Editing a nanobody against dUTP diphosphatase

The surface this nanobody covers on dUTP diphosphatase is a patchwork of loops, short strands and helices, where charged side chains sit among hydrophobic ones. Every structure and binding outcome here is a computational prediction rather than a measurement.

Target sequence: MELKIERTEEAKRINLPLPLYQHEGDAGFDLRSAKQCVIQKGTRQTIPTGIKIAIPSGYFGLVKDRSGLASKHGIHTLAGVIDSGYRGEVAVVLHNFAEEDFTIDVGMRIAQLLIVPVVCVKIKETSLDETSRGADGWGSTGHK

Starting nanobody: EVQLVESGGGLVQAGGSLRLSCVASGIKASDLDLAWYRQPPGNERDWVATIDGEFITIADSVKGRFTVSRDNAKNTLYLQMNSLEPEDTATYYCWDSFWQIWGQGTLVTVSS

This is the structural model for those sequences.
Amino acid sequence: MELKIERTEEAKRINLPLPLYQHEGDAGFDLRSAKQCVIQKGTRQTIPTGIKIAIPSGYFGLVKDRSGLASKHGIHTLAGVIDSGYRGEVAVVLHNFAEEDFTIDVGMRIAQLLIVPVVCVKIKETSLDETSRGADGWGSTGHK
Amino acid sequence: EVQLVESGGGLVQAGGSLRLSCVASGIKASDLDLAWYRQPPGNERDWVATIDGEFITIADSVKGRFTVSRDNAKNTLYLQMNSLEPEDTATYYCWDSFWQIWGQGTLVTVSS
């Protein structure tokens, strides 16, 4: 399976590399920032990645935290579902939950993208059958 | 604790060469997102070069004269500076974007 990628003109101008999986077995590949910016404490930024992608039918793109940035600096992704039909530039929304500003450099790895299989279901309203779990799920032990 | 330590600065005549080192401790080589900056006397810090995986970008002002490399086994980033000019006189700093930390700097003086 291939993921078709096109770099934006800005990404070509600054020679931003194509994304790649850093290690064998990685669930996602890193997304890099196409611009330098500062995410002020307690705020968010929408950051261009310099790429457009064509996700295959039957899959979606899931933008998730780069775990080290989340754990060390409180940088968290918002949104992040990319439909297979989307052809715009991939952007990453980052929120800075820390008490200090966070600097994003050009080319910095700021998030990851997973290509995930997805099932499109037909929605049907109907009565539900009973299960042993029932409505237990919000902090219950599920003893029934 | 994460630390960056620069070395290799000194006095050099114009046209000469120096190699700067930035040794990282407290982080693994795989986590290195390192850049070189420099601060000329009485001026602000200017970006010089970045290396992050296979991604290398060098400032136009030093392109063709400076190169960047790293040794992941030694957790070390190198800045090779050739054909040095007096305008390259500055304190050179290593910076890691992931940890948001600076090294202490190493002074390079290029005499005419």

Numbering is sequential along each chain rather than by an antibody scheme. Each step edits the parent, the best design so far. Edited residues belong to the nanobody, and the partners they touch belong to the target.

Problem: D52→L replaces a CDR2 aspartate that forms salt bridges with the target's R32 and R109. Is it worth pursuing?

Solution: No, it is predicted to bind worse, with no reliable placement on the target. Leucine is similar in size but uncharged, so the lost salt bridges are the likely cause.

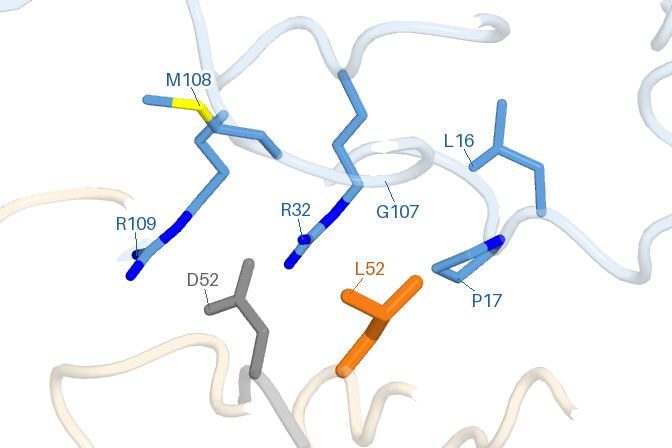
D52→L near the target's R32 and R109, with the old side chain gray, the new one orange and target residues blue. Dashes in these pictures mark polar contacts in a single prediction; a bond that most other predictions lack is treated as absent in the text.

Problem: F55→S shrinks a CDR2 side chain that rests against L16, P17 and G107. Does binding increase, decrease or stay unchanged?

Solution: Predicted binding decreases, and the binding position becomes uncertain. Serine may be too short to cover this patch.

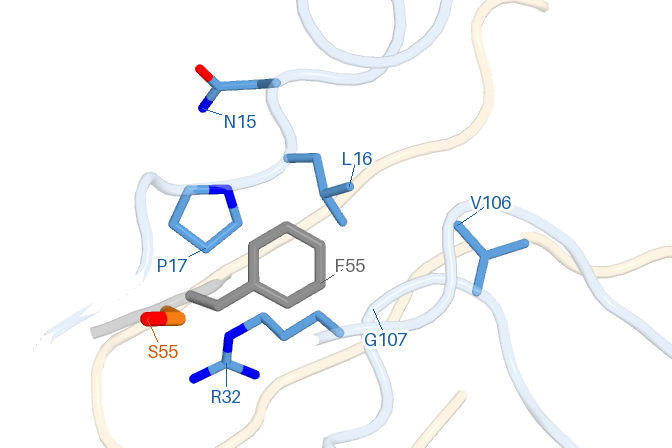
F55→S beside the target's L16, P17 and G107.

Problem: F55→H/F98→L changes that same ring and one in CDR3, which lies against R66, G68 and L69 while its backbone hydrogen-bonds to H73. Does this make a stronger partner?

Solution: No, a weaker one is predicted. No dependable complex emerges, and the two edits' effects cannot be separated.

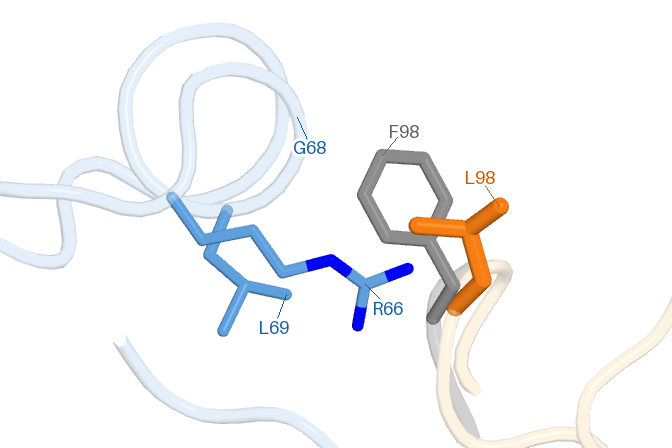
F98→L with the target's R66, G68 and L69.

Problem: L32→I/F55→D alters a CDR1 residue with no consistent target contact, along with the ring on L16 and P17. Is it worth keeping?

Solution: No, modelled binding is worse and the geometry is unsettled. Burying a charge against hydrophobic residues could be costly, though the isoleucine may also contribute.

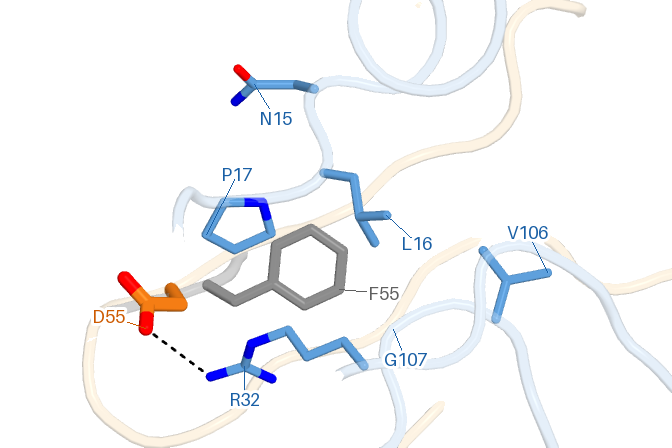
F55→D near the target's L16, P17 and R32.

Problem: F98→G removes the side chain touching R66, G68 and L69. Which way does binding go?

Solution: Down, by prediction, with no trustworthy placement. Glycine offers nothing in place of the ring and may loosen the backbone that bonds to H73.

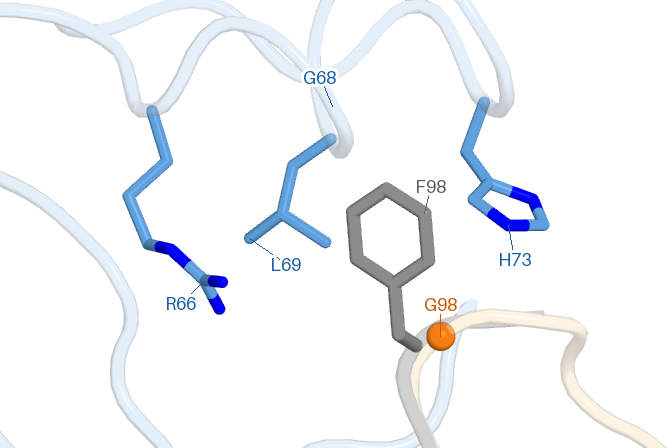
F98→G with the target's R66, L69 and H73.

Problem: Q100→N shortens a CDR3 residue that touches H73, F102 and T103 and hydrogen-bonds to the T103 backbone. Does the target gain a stronger partner?

Solution: No, the computed partner is weaker and its position unclear. With one carbon fewer, the amide may fall short of T103.

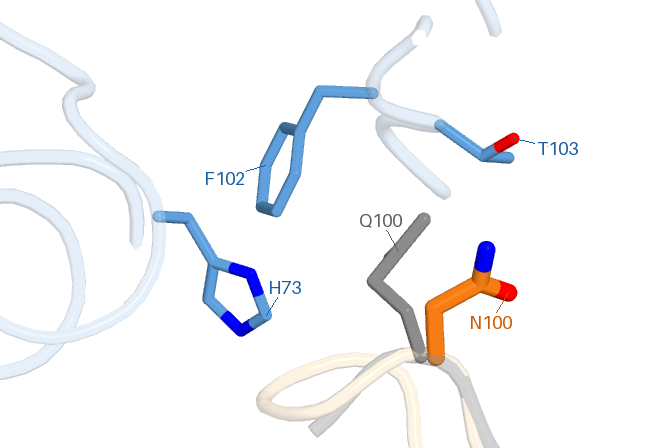
Q100→N, laid onto the parent's pose, with the target's H73, F102 and T103.

Problem: D33→Q/W99→N replaces a CDR1 aspartate salt-bridged to R66 and R109, and a CDR3 tryptophan lying against K72. Is this pair worth pursuing?

Solution: Yes, it is predicted to bind far better and becomes the parent. Q33 hydrogen-bonds to D105 and the R109 backbone and touches M108, while N99 stays against K72. The nanobody's framework joins in, with Y37 and W47 reaching the target's Q36 and W47 also meeting V106. The nanobody may be seating itself better, but neither edit can be credited alone.

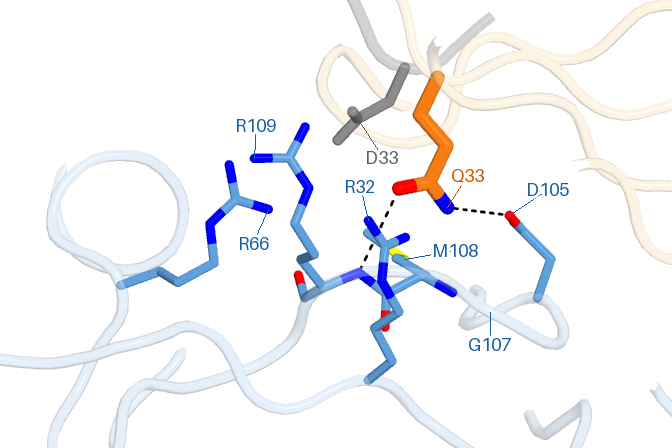
D33→Q among the target's R66, D105, M108 and R109.

Problem: T50→K/S97→R changes a CDR2 threonine bonded to the V106 backbone and a CDR3 serine that hydrogen-bonds to D105 and touches M108. What happens to binding?

Solution: It drops sharply in the prediction. Both new residues form salt bridges with D105, but the nanobody's Q33 loses D105 and M108, and its Y37 loses Q36. Two long side chains probably crowd the site.

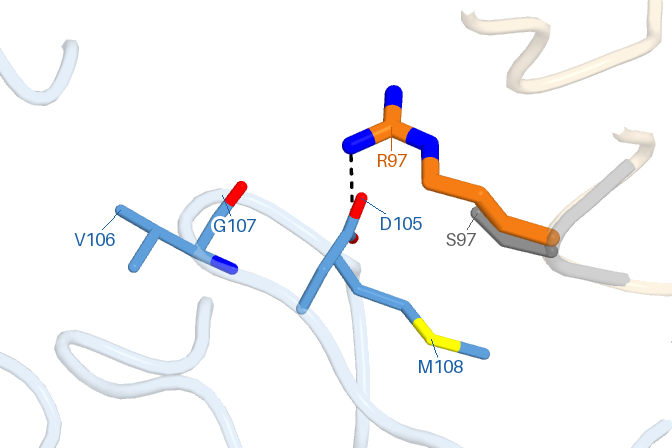
S97→R with the target's D105, V106 and M108.

Problem: F98→G/Q100→R removes the ring now touching G68, L69 and K72, and the amide bonded to the T103 backbone. Is this a stronger partner?

Solution: No, it is expected to be far weaker, and no convincing complex forms. Glycine has already fared poorly alone, so arginine's share is unknown.

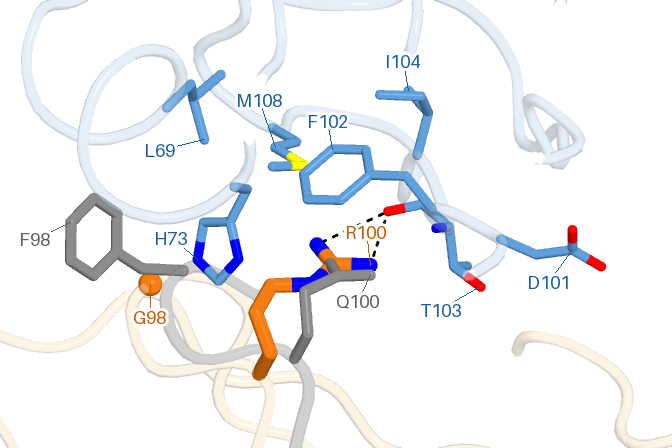
F98→G/Q100→R near the target's L69, H73, F102 and T103.

Problem: D52→V/I56→V changes the aspartate paired with R32 and R109, plus a CDR2 residue that grazes N15. Is it worth carrying forward?

Solution: No, predicted binding is far worse. V52 only brushes R32 and G107, and V56 makes no lasting contact. As with leucine, the missing charge at 52 is the likely culprit, though the second edit may matter.

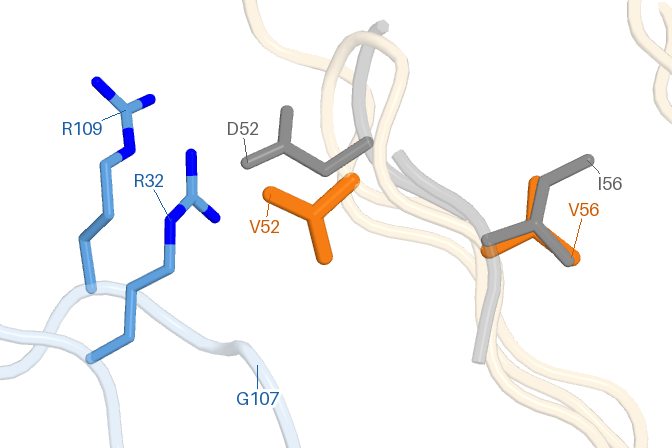
D52→V/I56→V with the target's R32, G107 and R109.

Problem: F98→Y adds a hydroxyl to the ring against G68, L69 and K72. Does binding rise, fall or hold?

Solution: It falls in the model. Tyrosine keeps those contacts and adds R66, but the nanobody's S97 loses its hydrogen bond to D105. The larger side chain may nudge the loop out of place.

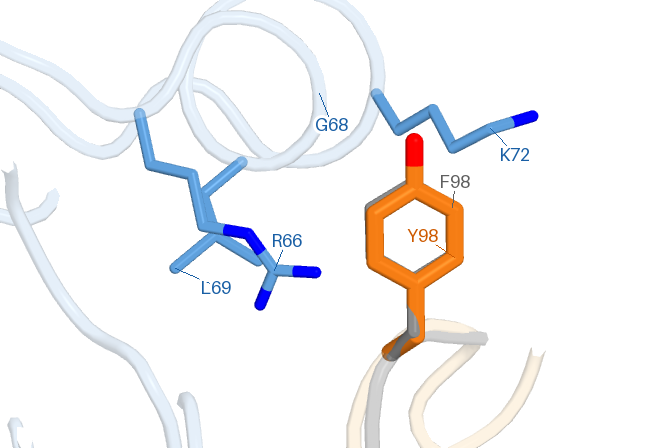
F98→Y with the target's R66, G68, L69 and K72.

Problem: S97→R/F98→D replaces the serine on D105 and M108 and the ring on G68, L69 and K72. Does this give a stronger partner?

Solution: No, a predicted weaker one. R97 forms a salt bridge with D105, and D98 with R66. However, R97 also approaches the target's R32, where like charges may repel, and the nanobody's Q33 again loses D105 and M108.

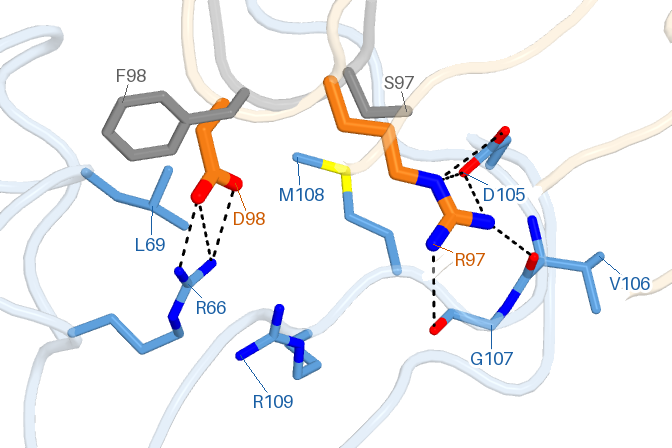
S97→R/F98→D with the target's R66, L69, D105 and M108.

Problem: F98→D alone replaces the ring on G68, L69 and K72. Is it worth pursuing?

Solution: Yes, it is predicted to bind better and becomes the parent. D98 forms a salt bridge with R66 and keeps the backbone bond to H73. That charge pair appears to outweigh the lost packing, and the comparison points to R97 as the previous step's liability.

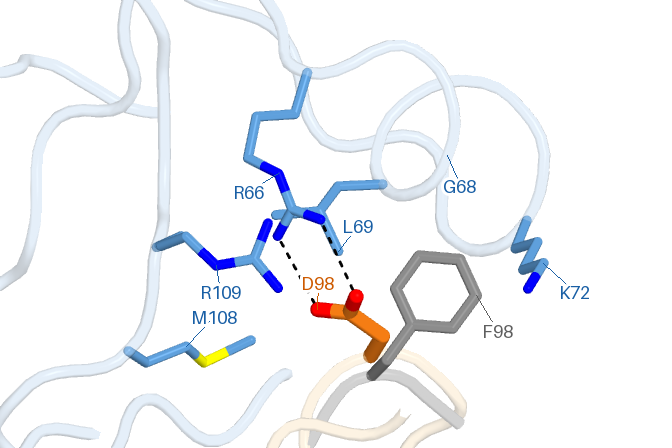
F98→D with the target's R66, L69 and K72.

Problem: W95→R replaces a CDR3 tryptophan that touches T103 and hydrogen-bonds to D105. How does binding respond?

Solution: Computed binding increases, and this variant becomes the parent. R95 stays against T103, hydrogen-bonds to its backbone and forms a salt bridge with D105, while the nanobody's D98 gains contact with L69. Position 95 already accommodates a large residue, so it probably delivers positive charge without crowding.

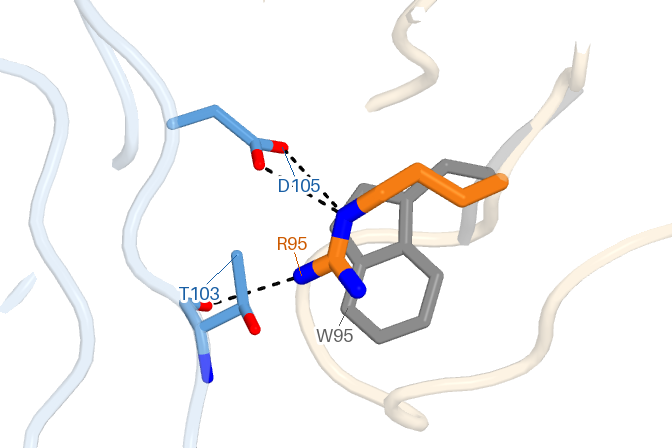
W95→R with the target's T103 and D105.

Problem: F55→Q swaps the ring touching L16, P17, R32 and G107 for an amide. Is the result a stronger partner?

Solution: No, a roughly equivalent one is predicted, so the parent stays. Q55 keeps P17 and hydrogen-bonds to R32. The nanobody's R45 and W47 gain backbone bonds to Q36, while its T57 loses I14 and V106. These trades seem to balance, so a ring is not essential in this parent.

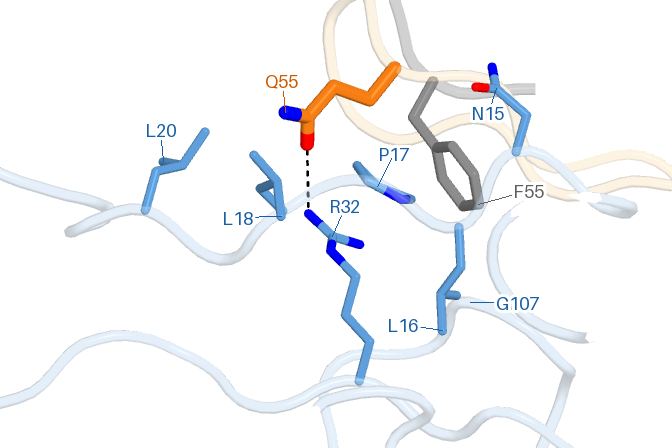
F55→Q with the target's L16, P17 and R32.

Problem: Q33→W replaces a glutamine that now touches M108 and hydrogen-bonds to R109, including its backbone. Is it worth keeping?

Solution: No, it is modelled as binding far worse. Tryptophan lies against G107, M108 and R109 but loses the hydrogen bonds. The nanobody's T57 leaves V106 and its D98 leaves L69, suggesting that the bulk disturbs the wider fit.

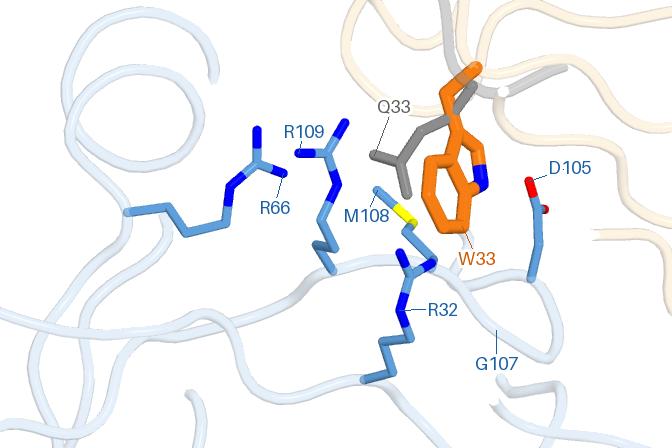
Q33→W with the target's G107, M108 and R109.

Problem: T50→Y/Q100→Y replaces the residues bonded to the backbones of V106 and T103, respectively. Does binding increase, decrease or stay unchanged?

Solution: Predicted binding decreases greatly. Y50 meets D105, G107 and M108, and Y100 bonds to the D101 backbone, but both original hydrogen bonds vanish. The nanobody's Y37 and W47 also leave Q36. One or both rings may be too large.

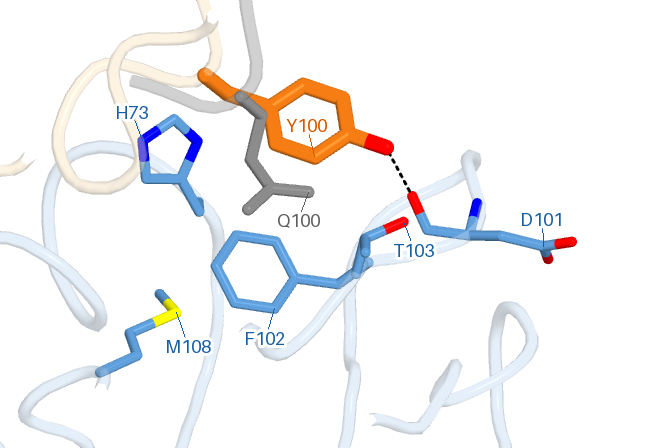
Q100→Y with the target's H73, D101, F102 and T103.

The best design carries D33→Q/W95→R/F98→D/W99→N. It is predicted to bind far better than the starting nanobody, with a confidently modelled interface.

Final nanobody: EVQLVESGGGLVQAGGSLRLSCVASGIKASDLQLAWYRQPPGNERDWVATIDGEFITIADSVKGRFTVSRDNAKNTLYLQMNSLEPEDTATYYCRDSDNQIWGQGTLVTVSS

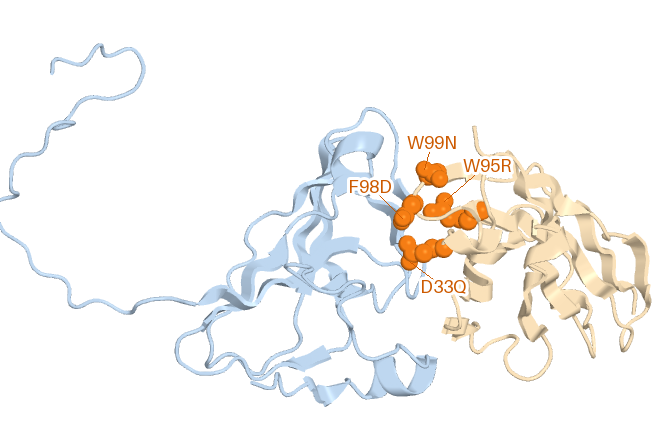
The final complex, with the target pale blue, the nanobody pale orange and side chains that differ from the start as orange spheres.

The predictions favor well-placed charges on the nanobody: aspartate at 52 for the target's R32 and R109, aspartate at 98 for R66, and arginine at 95 for D105. Around these they favor modest polar side chains, with Q33 bonding to R109, T50 to the V106 backbone, S97 to D105, N99 to K72 and Q100 to the T103 backbone. At 55, phenylalanine or glutamine serves against the target's P17 and R32. The nanobody's framework extends the interface, with Y37 and W47 on Q36 and D105, and D60 and K63 at R13.

The predictions argue against hydrophobic replacements at 52, serine at 55, arginine at 97, glycine or tyrosine at 98, tryptophan at 33 and a shorter amide at 100. Long or bulky residues at 50 also look risky, though they appear only in paired edits. On this target, a new salt bridge seems to help when it leaves the surrounding contacts largely in place.